The target is the plasmid stabilization system protein ParE from Hyphomicrobiales.

Target sequence: MVQVTVAATADADTASILSDLETKAGKATAARYNSLFESVYDRLADYPDSGPLRQALGPNIRIGIVPPYIIIYRHVAADDTVTILRIVHGRREIASRLLGDRS

Starting antibody Fv, with heavy (H:) and light (L:) chains each numbered sequentially: VH: QVQLVQSGAEVKKPGSSVKVSCKASGGSSDNYVVSWVRQAPGQGLEYLGWIYPGNDQTKYNEKFKGRVTITADKSTSTAYMELSSLRSEDTAVYYCARGDLDSFFSGRFEYWGQGTMVTVSS VL: DVVMTQSPLSLPVTLGQPASISCRSSQSLLSSRGINRLYWFQQRPGQSPRRLIYKASNRDSGVPDRFSGSGSGTDFTLKISRVEAEDVGVYYCMQSFQNPLTFGQGTKLEIK

Modelled complex:
Amino acid sequence: MVQVTVAATADADTASILSDLETKAGKATAARYNSLFESVYDRLADYPDSGPLRQALGPNIRIGIVPPYIIIYRHVAADDTVTILRIVHGRREIASRLLGDRS
Amino acid sequence: QVQLVQSGAEVKKPGSSVKVSCKASGGSSDNYVVSWVRQAPGQGLEYLGWIYPGNDQTKYNEKFKGRVTITADKSTSTAYMELSSLRSEDTAVYYCARGDLDSFFSGRFEYWGQGTMVTVSS
Amino acid sequence: DVVMTQSPLSLPVTLGQPASISCRSSQSLLSSRGINRLYWFQQRPGQSPRRLIYKASNRDSGVPDRFSGSGSGTDFTLKISRVEAEDVGVYYCMQSFQNPLTFGQGTKLEIK
Repeated sequence: MVQVTVAATADADTASILSDLETKAGKATAARYNSLFESVYDRLADYPDSGPLRQALGPNIRIGIVPPYIIIYRHVAADDTVTILRIVHGRREIASRLLGDRS
Repeated sequence: QVQLVQSGAEVKKPGSSVKVSCKASGGSSDNYVVSWVRQAPGQGLEYLGWIYPGNDQTKYNEKFKGRVTITADKSTSTAYMELSSLRSEDTAVYYCARGDLDSFFSGRFEYWGQGTMVTVSS
Repeated sequence: DVVMTQSPLSLPVTLGQPASISCRSSQSLLSSRGINRLYWFQQRPGQSPRRLIYKASNRDSGVPDRFSGSGSGTDFTLKISRVEAEDVGVYYCMQSFQNPLTFGQGTKLEIK
């Protein structure tokens, strides 16, 4: 089993997204999206390479999708780890500086 | 909506090999896994391994490592399980199961084939 | 390997009455993010297994609401609120926390 960790940046993204969803669409909707994010993490623990590569964002960077959101993650095979780096809205402009080197 | 059709029953001698096929029809995803499970007569379920056809990554139950080989052909939507050095205790119904990785459900054992009886007898 | 222990192994039930099946794992199936990596399957006589419950408590599409899963960590339960004739079969729990994936021994549900 691959270890799936959520970086502090992705935890902050999640908190912001779920707070916004709760305000705009209610607690049930926020809970459903949190469950969808966790379903992607569960999948990645078993199939870390199932997300397509996005080389433009950096080495070993892949994405998972929970529409309208994009989960940005890295899989380092040497460490047998998946790190969830960011969760962003799909309309947001995504560049390598969004990820930084601190994750 | 996905249907899995497996190859027909086989009778094998000890020491030989068997290769079971699992062909999928229907479904909209090309991002999936195929797992293999067996069930000896009157017994429970036993996991063999899985393949991700997207990059041919496999994982096996260590009990069967060295005897089991799981492969896939994406162009025909067909997965294969080959078990070598057959023994009488390998007599079982062999199932394939498929999970769609793009759904919000867990991608494990969502669709099952009809099973393939493999009988190993001298 | 994670050992999955079901009880009872045989479960005769009167039509319309509730049924409860226990599954216990040799180690916790609860991830650090609070997800229980446990599944329930039904195998009717002469048929392939069918997934009923994923992640301990989530019912699959098309599974009647009389089926429910609960539990956490090492102790899990599948409940059928009112048993129907079509519920006859063998029920298996399975863990996906650690390779190899392992199943319980099965619980045979029969109508008495």

Every structure and binding outcome described here is computed rather than measured.

## H:Gly99 to Glu

What happens when H:Gly99, in CDR-H3, becomes Glu?

The modelled interface improves greatly, and this mutant becomes the baseline for further swaps. Glycine has no stable contact with ParE, whereas glutamate lies against the target's Tyr47 and hydrogen-bonds to it. That bond probably outweighs the light-chain contacts lost with ParE's Glu38 and Ser39.

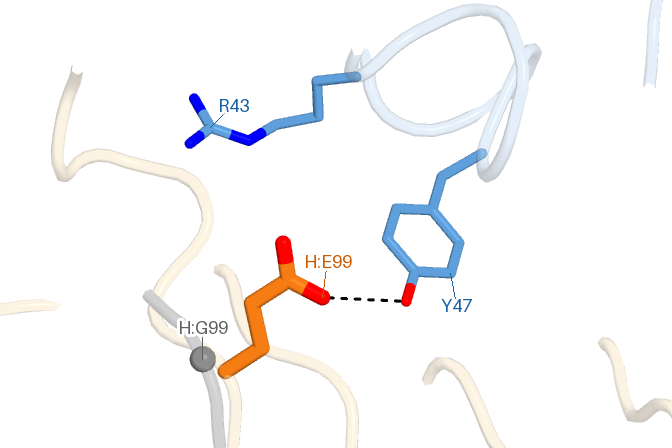
H:Gly99 to Glu near ParE's Arg43 and Tyr47, with the old side chain gray, the new one orange and target residues blue. Each close-up shows one of several predicted models, with close polar atoms joined by dashes; the text counts only contacts that most of the models share.

## H:Trp50 to Tyr

How does swapping H:Trp50 to Tyr in CDR-H2 compare?

It ranks about the same, so the baseline keeps tryptophan. Both rings rest against ParE's Tyr47, suggesting that the smaller aromatic surface is sufficient.

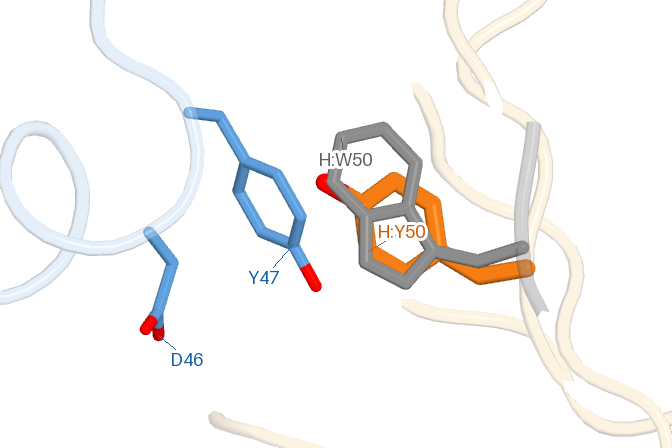
H:Trp50 to Tyr, with ParE's Asp46 and Tyr47.

## H:Glu99 to Met

What does changing H:Glu99 to Met do?

It gives a far poorer predicted binder, and glutamate stays. Methionine lacks the carboxylate that bonds to ParE's Tyr47, but the mutant cannot be placed reliably on the target, so its contacts offer no explanation.

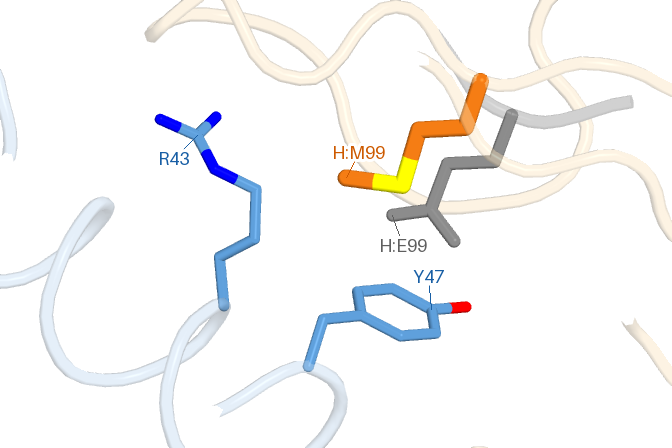
H:Glu99 to Met, with ParE's Arg43 and Tyr47.

## H:Glu99 to Leu

And what of H:Glu99 to Leu?

This mutant ranks far worse than the baseline and is dropped. Leucine makes no consistent target contact, losing both the packing and the hydrogen bond with ParE's Tyr47. The position seems to need a polar acceptor more than hydrophobic bulk.

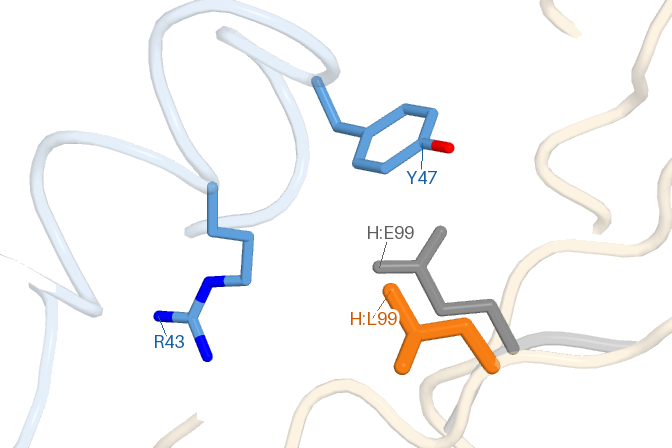
H:Glu99 to Leu, with ParE's Arg43 and Tyr47.

## L:Arg37 to Gln

In CDR-L1, what follows from swapping L:Arg37 to Gln?

The swap is predicted to diminish binding and is not kept. Arginine touches ParE's Met1, forms salt bridges with its Asp42 and Asp46, and hydrogen-bonds to the Asp42 backbone. Neutral glutamine makes only a hydrogen bond to Asp42. Lost charge pairing is the likely cost, despite a new bond between H:Asn55 and the target's Asp49.

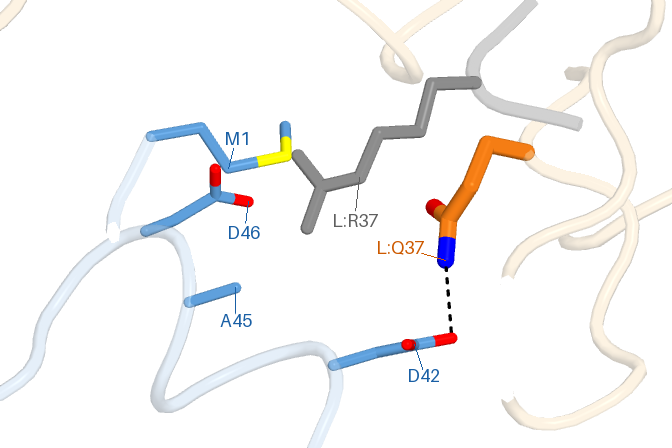
L:Arg37 to Gln, with ParE's Met1, Asp42, Ala45 and Asp46.

## H:Phe105 to Tyr

What difference does H:Phe105 to Tyr make in CDR-H3?

The mutant is a better predicted binder and takes over as the baseline. Phenylalanine sits against ParE's Ser35 and Leu36. Tyrosine lies farther along the helix, contacting the target's Ser39, Asp42 and Arg43 and reaching Tyr47 just beyond. It also hydrogen-bonds to ParE's Asp46, so the added hydroxyl may hold the ring in this more polar site.

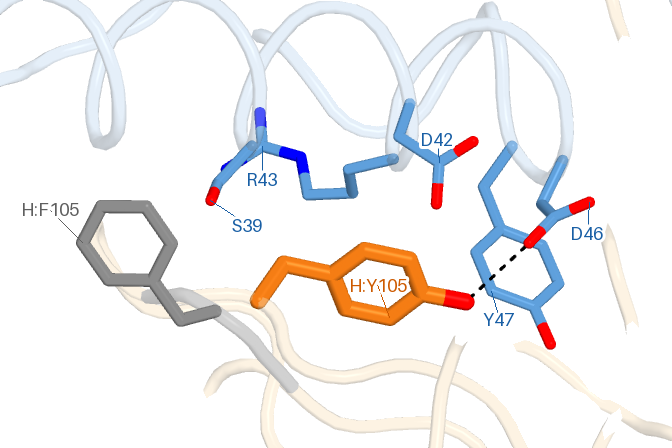
H:Phe105 to Tyr, with ParE's Ser39, Asp42, Arg43, Asp46 and Tyr47 and the old binder overlaid on the new pose.

## L:Lys55 to Leu

How does the design respond when L:Lys55, in CDR-L2, becomes Leu?

The modelled interface deteriorates sharply, so lysine remains. Its packing and salt bridge with ParE's Asp42 give way to a leucine contact with the target's Ser39, and the antibody shifts. H:Tyr52, H:Glu99 and H:Leu101 lose hydrogen bonds, and new contacts, including a salt bridge from H:Arg108 to ParE's Asp42, do not compensate. The lysine's charge appears to help set the whole binding orientation.

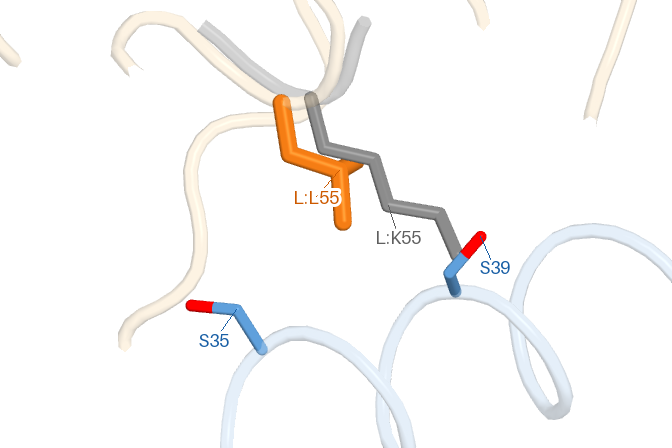
L:Lys55 to Leu, with ParE's Ser35 and Ser39 and the old binder overlaid on the new pose.

## L:Ser32 to Asn

Where does L:Ser32 to Asn, in CDR-L1, leave the design?

It ranks better and becomes the baseline. Serine only grazes ParE's Val4, while asparagine hydrogen-bonds to that residue's backbone. The longer amide side chain plausibly reaches a strand that serine cannot engage, and the gain comes even though H:Phe104 loses contact with the target's Leu36.

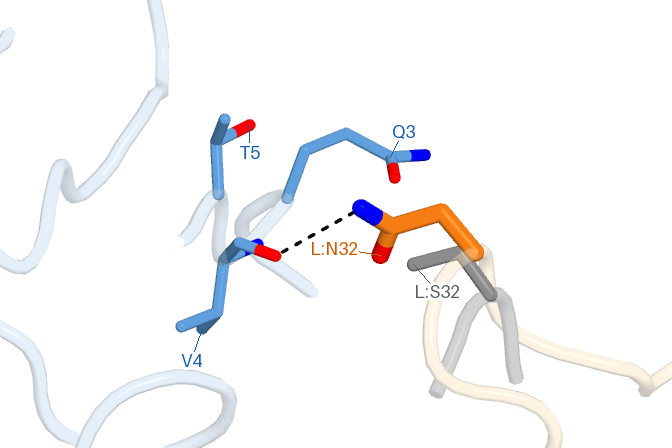
L:Ser32 to Asn, with ParE's Gln3, Val4 and Thr5.

## H:Arg108 to Ile

What is the effect of H:Arg108 to Ile in CDR-H3?

Predicted binding falls steeply, and the baseline stands. Arginine lies along ParE's Asp46 and Tyr47 and forms a salt bridge with the aspartate. Short, uncharged isoleucine merely brushes Tyr47. Nearby contacts change too: H:Phe104 trades the target's Ser39 for Leu36 and Val66, and H:Tyr105 loses its backbone bond to Ser39. The arginine probably steadies this loop against the target.

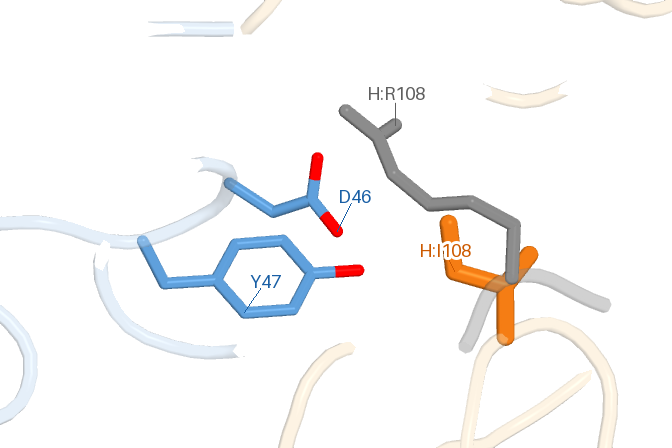
H:Arg108 to Ile, with ParE's Asp46 and Tyr47.

## L:Arg33 to Asn

How does L:Arg33 to Asn fare in CDR-L1?

It makes a poorer predicted binder and is set aside. Arginine rests on ParE's Val4 and Tyr41 and forms a salt bridge with its Glu38. Asparagine scarcely meets any of them, presumably for want of both length and charge.

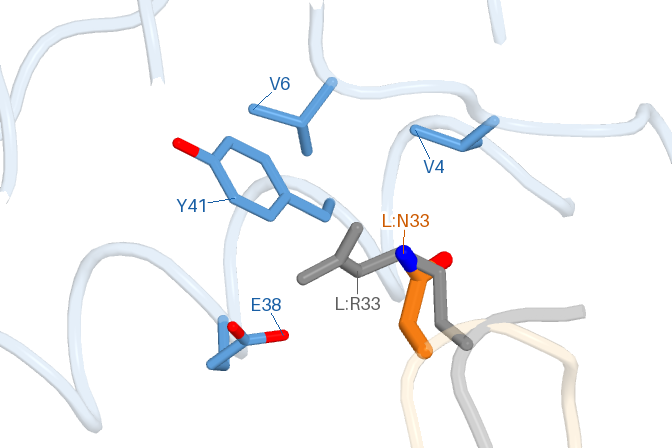
L:Arg33 to Asn, with ParE's Val4, Val6, Glu38 and Tyr41.

## H:Trp50 to Met

What if H:Trp50 is swapped to Met?

The mutant ranks worse, leaving tryptophan in place. Methionine still contacts ParE's Tyr47, but H:Asn55, H:Phe104 and H:Tyr105 lose target contacts, while L:Arg37 gains a bond to the backbone of ParE's Asp42. Since tyrosine is tolerated here, a flat ring may support the interface better than a flexible chain.

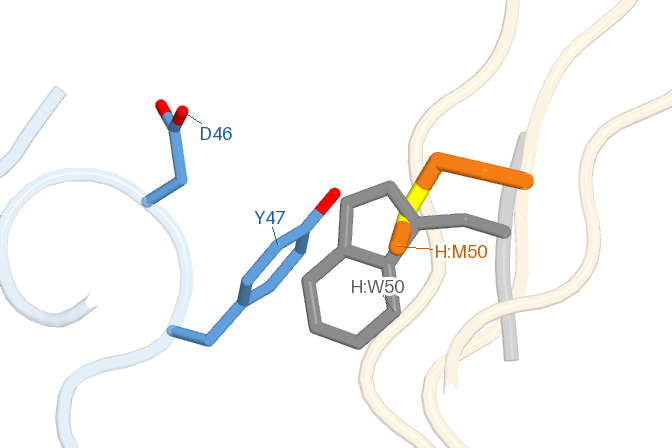
H:Trp50 to Met, with ParE's Asp46 and Tyr47.

## H:Glu99 to Asp

How does H:Glu99 to Asp compare with the baseline?

Predicted binding is essentially unchanged, and glutamate is retained. The shorter aspartate gives up packing against ParE's Tyr47 but preserves the hydrogen bond, and H:Arg108 now bonds to that tyrosine too. Taken with the glycine, methionine and leucine results, this suggests that the carboxylate matters more than the exact length.

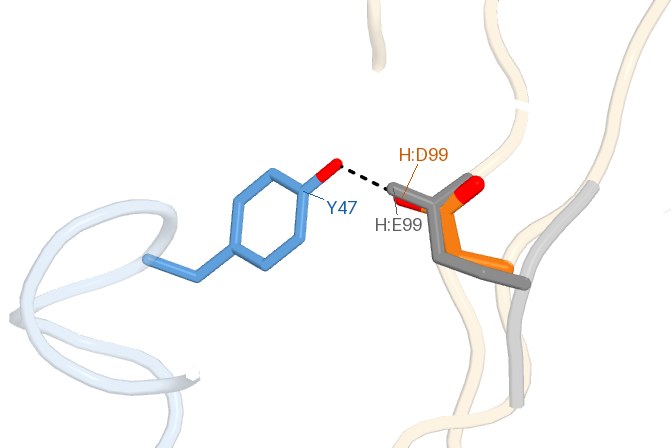
H:Glu99 to Asp, with ParE's Tyr47.

## H:Tyr52 to Phe

What comes of H:Tyr52 to Phe in CDR-H2?

The ranking hardly moves, so the baseline stays as it is. Removing the hydroxyl ends a hydrogen bond to the backbone of ParE's Ser50, but the ring still leans on that residue. The bond apparently adds little.

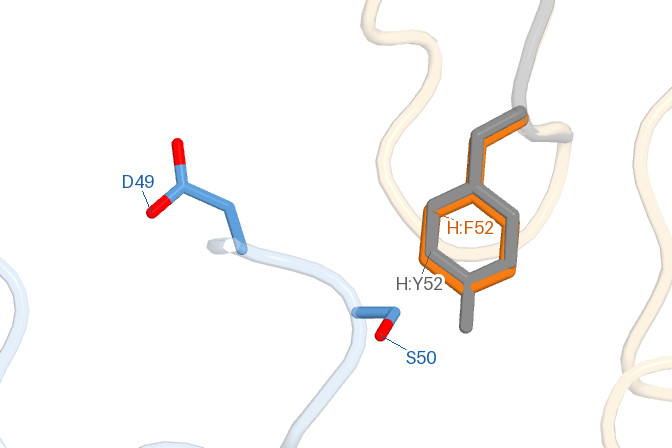
H:Tyr52 to Phe, with ParE's Asp49 and Ser50.

## L:Arg33 to Tyr

What happens with L:Arg33 to Tyr?

The modelled interface deteriorates, and arginine is kept. Tyrosine contacts ParE's Val4, Glu38, Tyr41 and Asp42 and bonds to the Val4 backbone, but it cannot form arginine's salt bridge with Glu38. The antibody also moves, exchanging some heavy-chain contacts for others. As both asparagine and tyrosine fall short, positive charge is likely the missing feature.

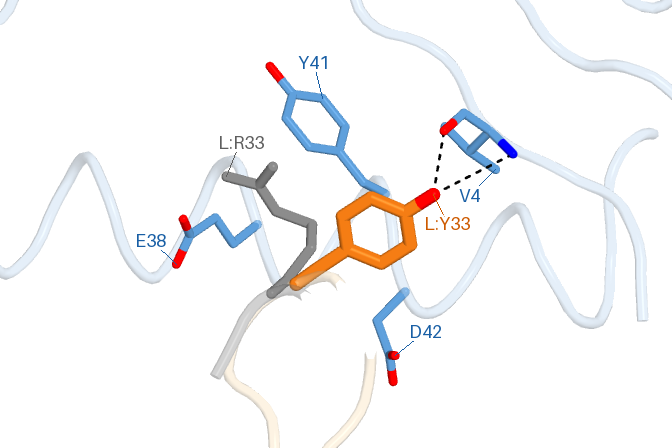
L:Arg33 to Tyr, with ParE's Val4, Glu38, Tyr41 and Asp42 and the old binder overlaid on the new pose.

## H:Tyr105 to Glu

What does swapping H:Tyr105 to Glu do?

It is predicted to diminish binding and is not carried forward. Tyrosine spreads over ParE's Asp42, Arg43, Asp46 and Tyr47, with hydrogen bonds to Asp46 and, through its backbone, Ser39. Glutamate holds no lasting contact. It lacks the ring, and the target's aspartates probably repel it.

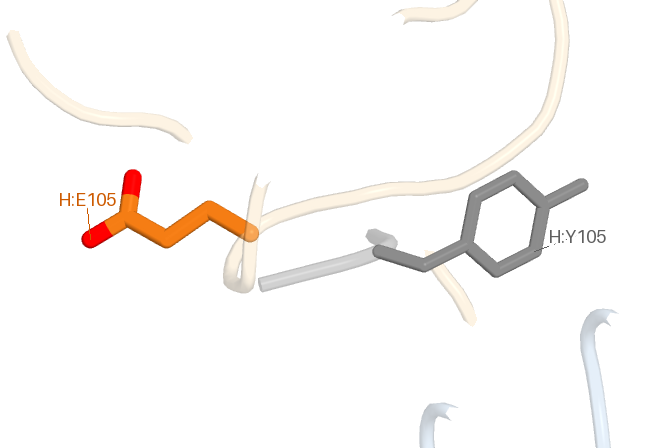
H:Tyr105 to Glu, with the old binder overlaid on the new pose and no target residue near enough to draw.

## What ParE wants from a binder

Which design ranks best overall?

It combines H:Gly99 to Glu, H:Phe105 to Tyr and L:Ser32 to Asn. It ranks far better than the start, and its interface is predicted with confidence.

Its sequence: VH: QVQLVQSGAEVKKPGSSVKVSCKASGGSSDNYVVSWVRQAPGQGLEYLGWIYPGNDQTKYNEKFKGRVTITADKSTSTAYMELSSLRSEDTAVYYCAREDLDSFYSGRFEYWGQGTMVTVSS VL: DVVMTQSPLSLPVTLGQPASISCRSSQSLLSNRGINRLYWFQQRPGQSPRRLIYKASNRDSGVPDRFSGSGSGTDFTLKISRVEAEDVGVYYCMQSFQNPLTFGQGTKLEIK

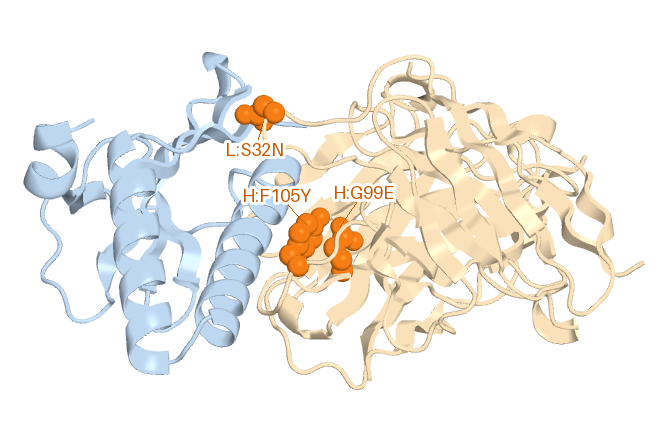
The final complex, with ParE pale blue, the antibody pale orange and side chains that differ from the start as orange spheres.

What do the predictions favor?

They favor positive side chains facing ParE's acidic helix: L:Arg33 at the target's Glu38, L:Lys55 at Asp42, and L:Arg37 and H:Arg108 at Asp46. Around ParE's Tyr47, they prefer a hydrogen-bonding Glu or Asp at H:99 and an aromatic Trp or Tyr at H:50. H:Tyr105 supplies a ring along the helix and a hydroxyl for the target's Asp46, while L:Asn32 reaches the backbone of its Val4. Either Tyr or Phe serves at H:52.

The predictions argue against neutral replacements for the positive residues, especially L:Lys55 and H:Arg108. They also disfavor glycine or a hydrophobic side chain at H:99, methionine at H:50 and glutamate at H:105.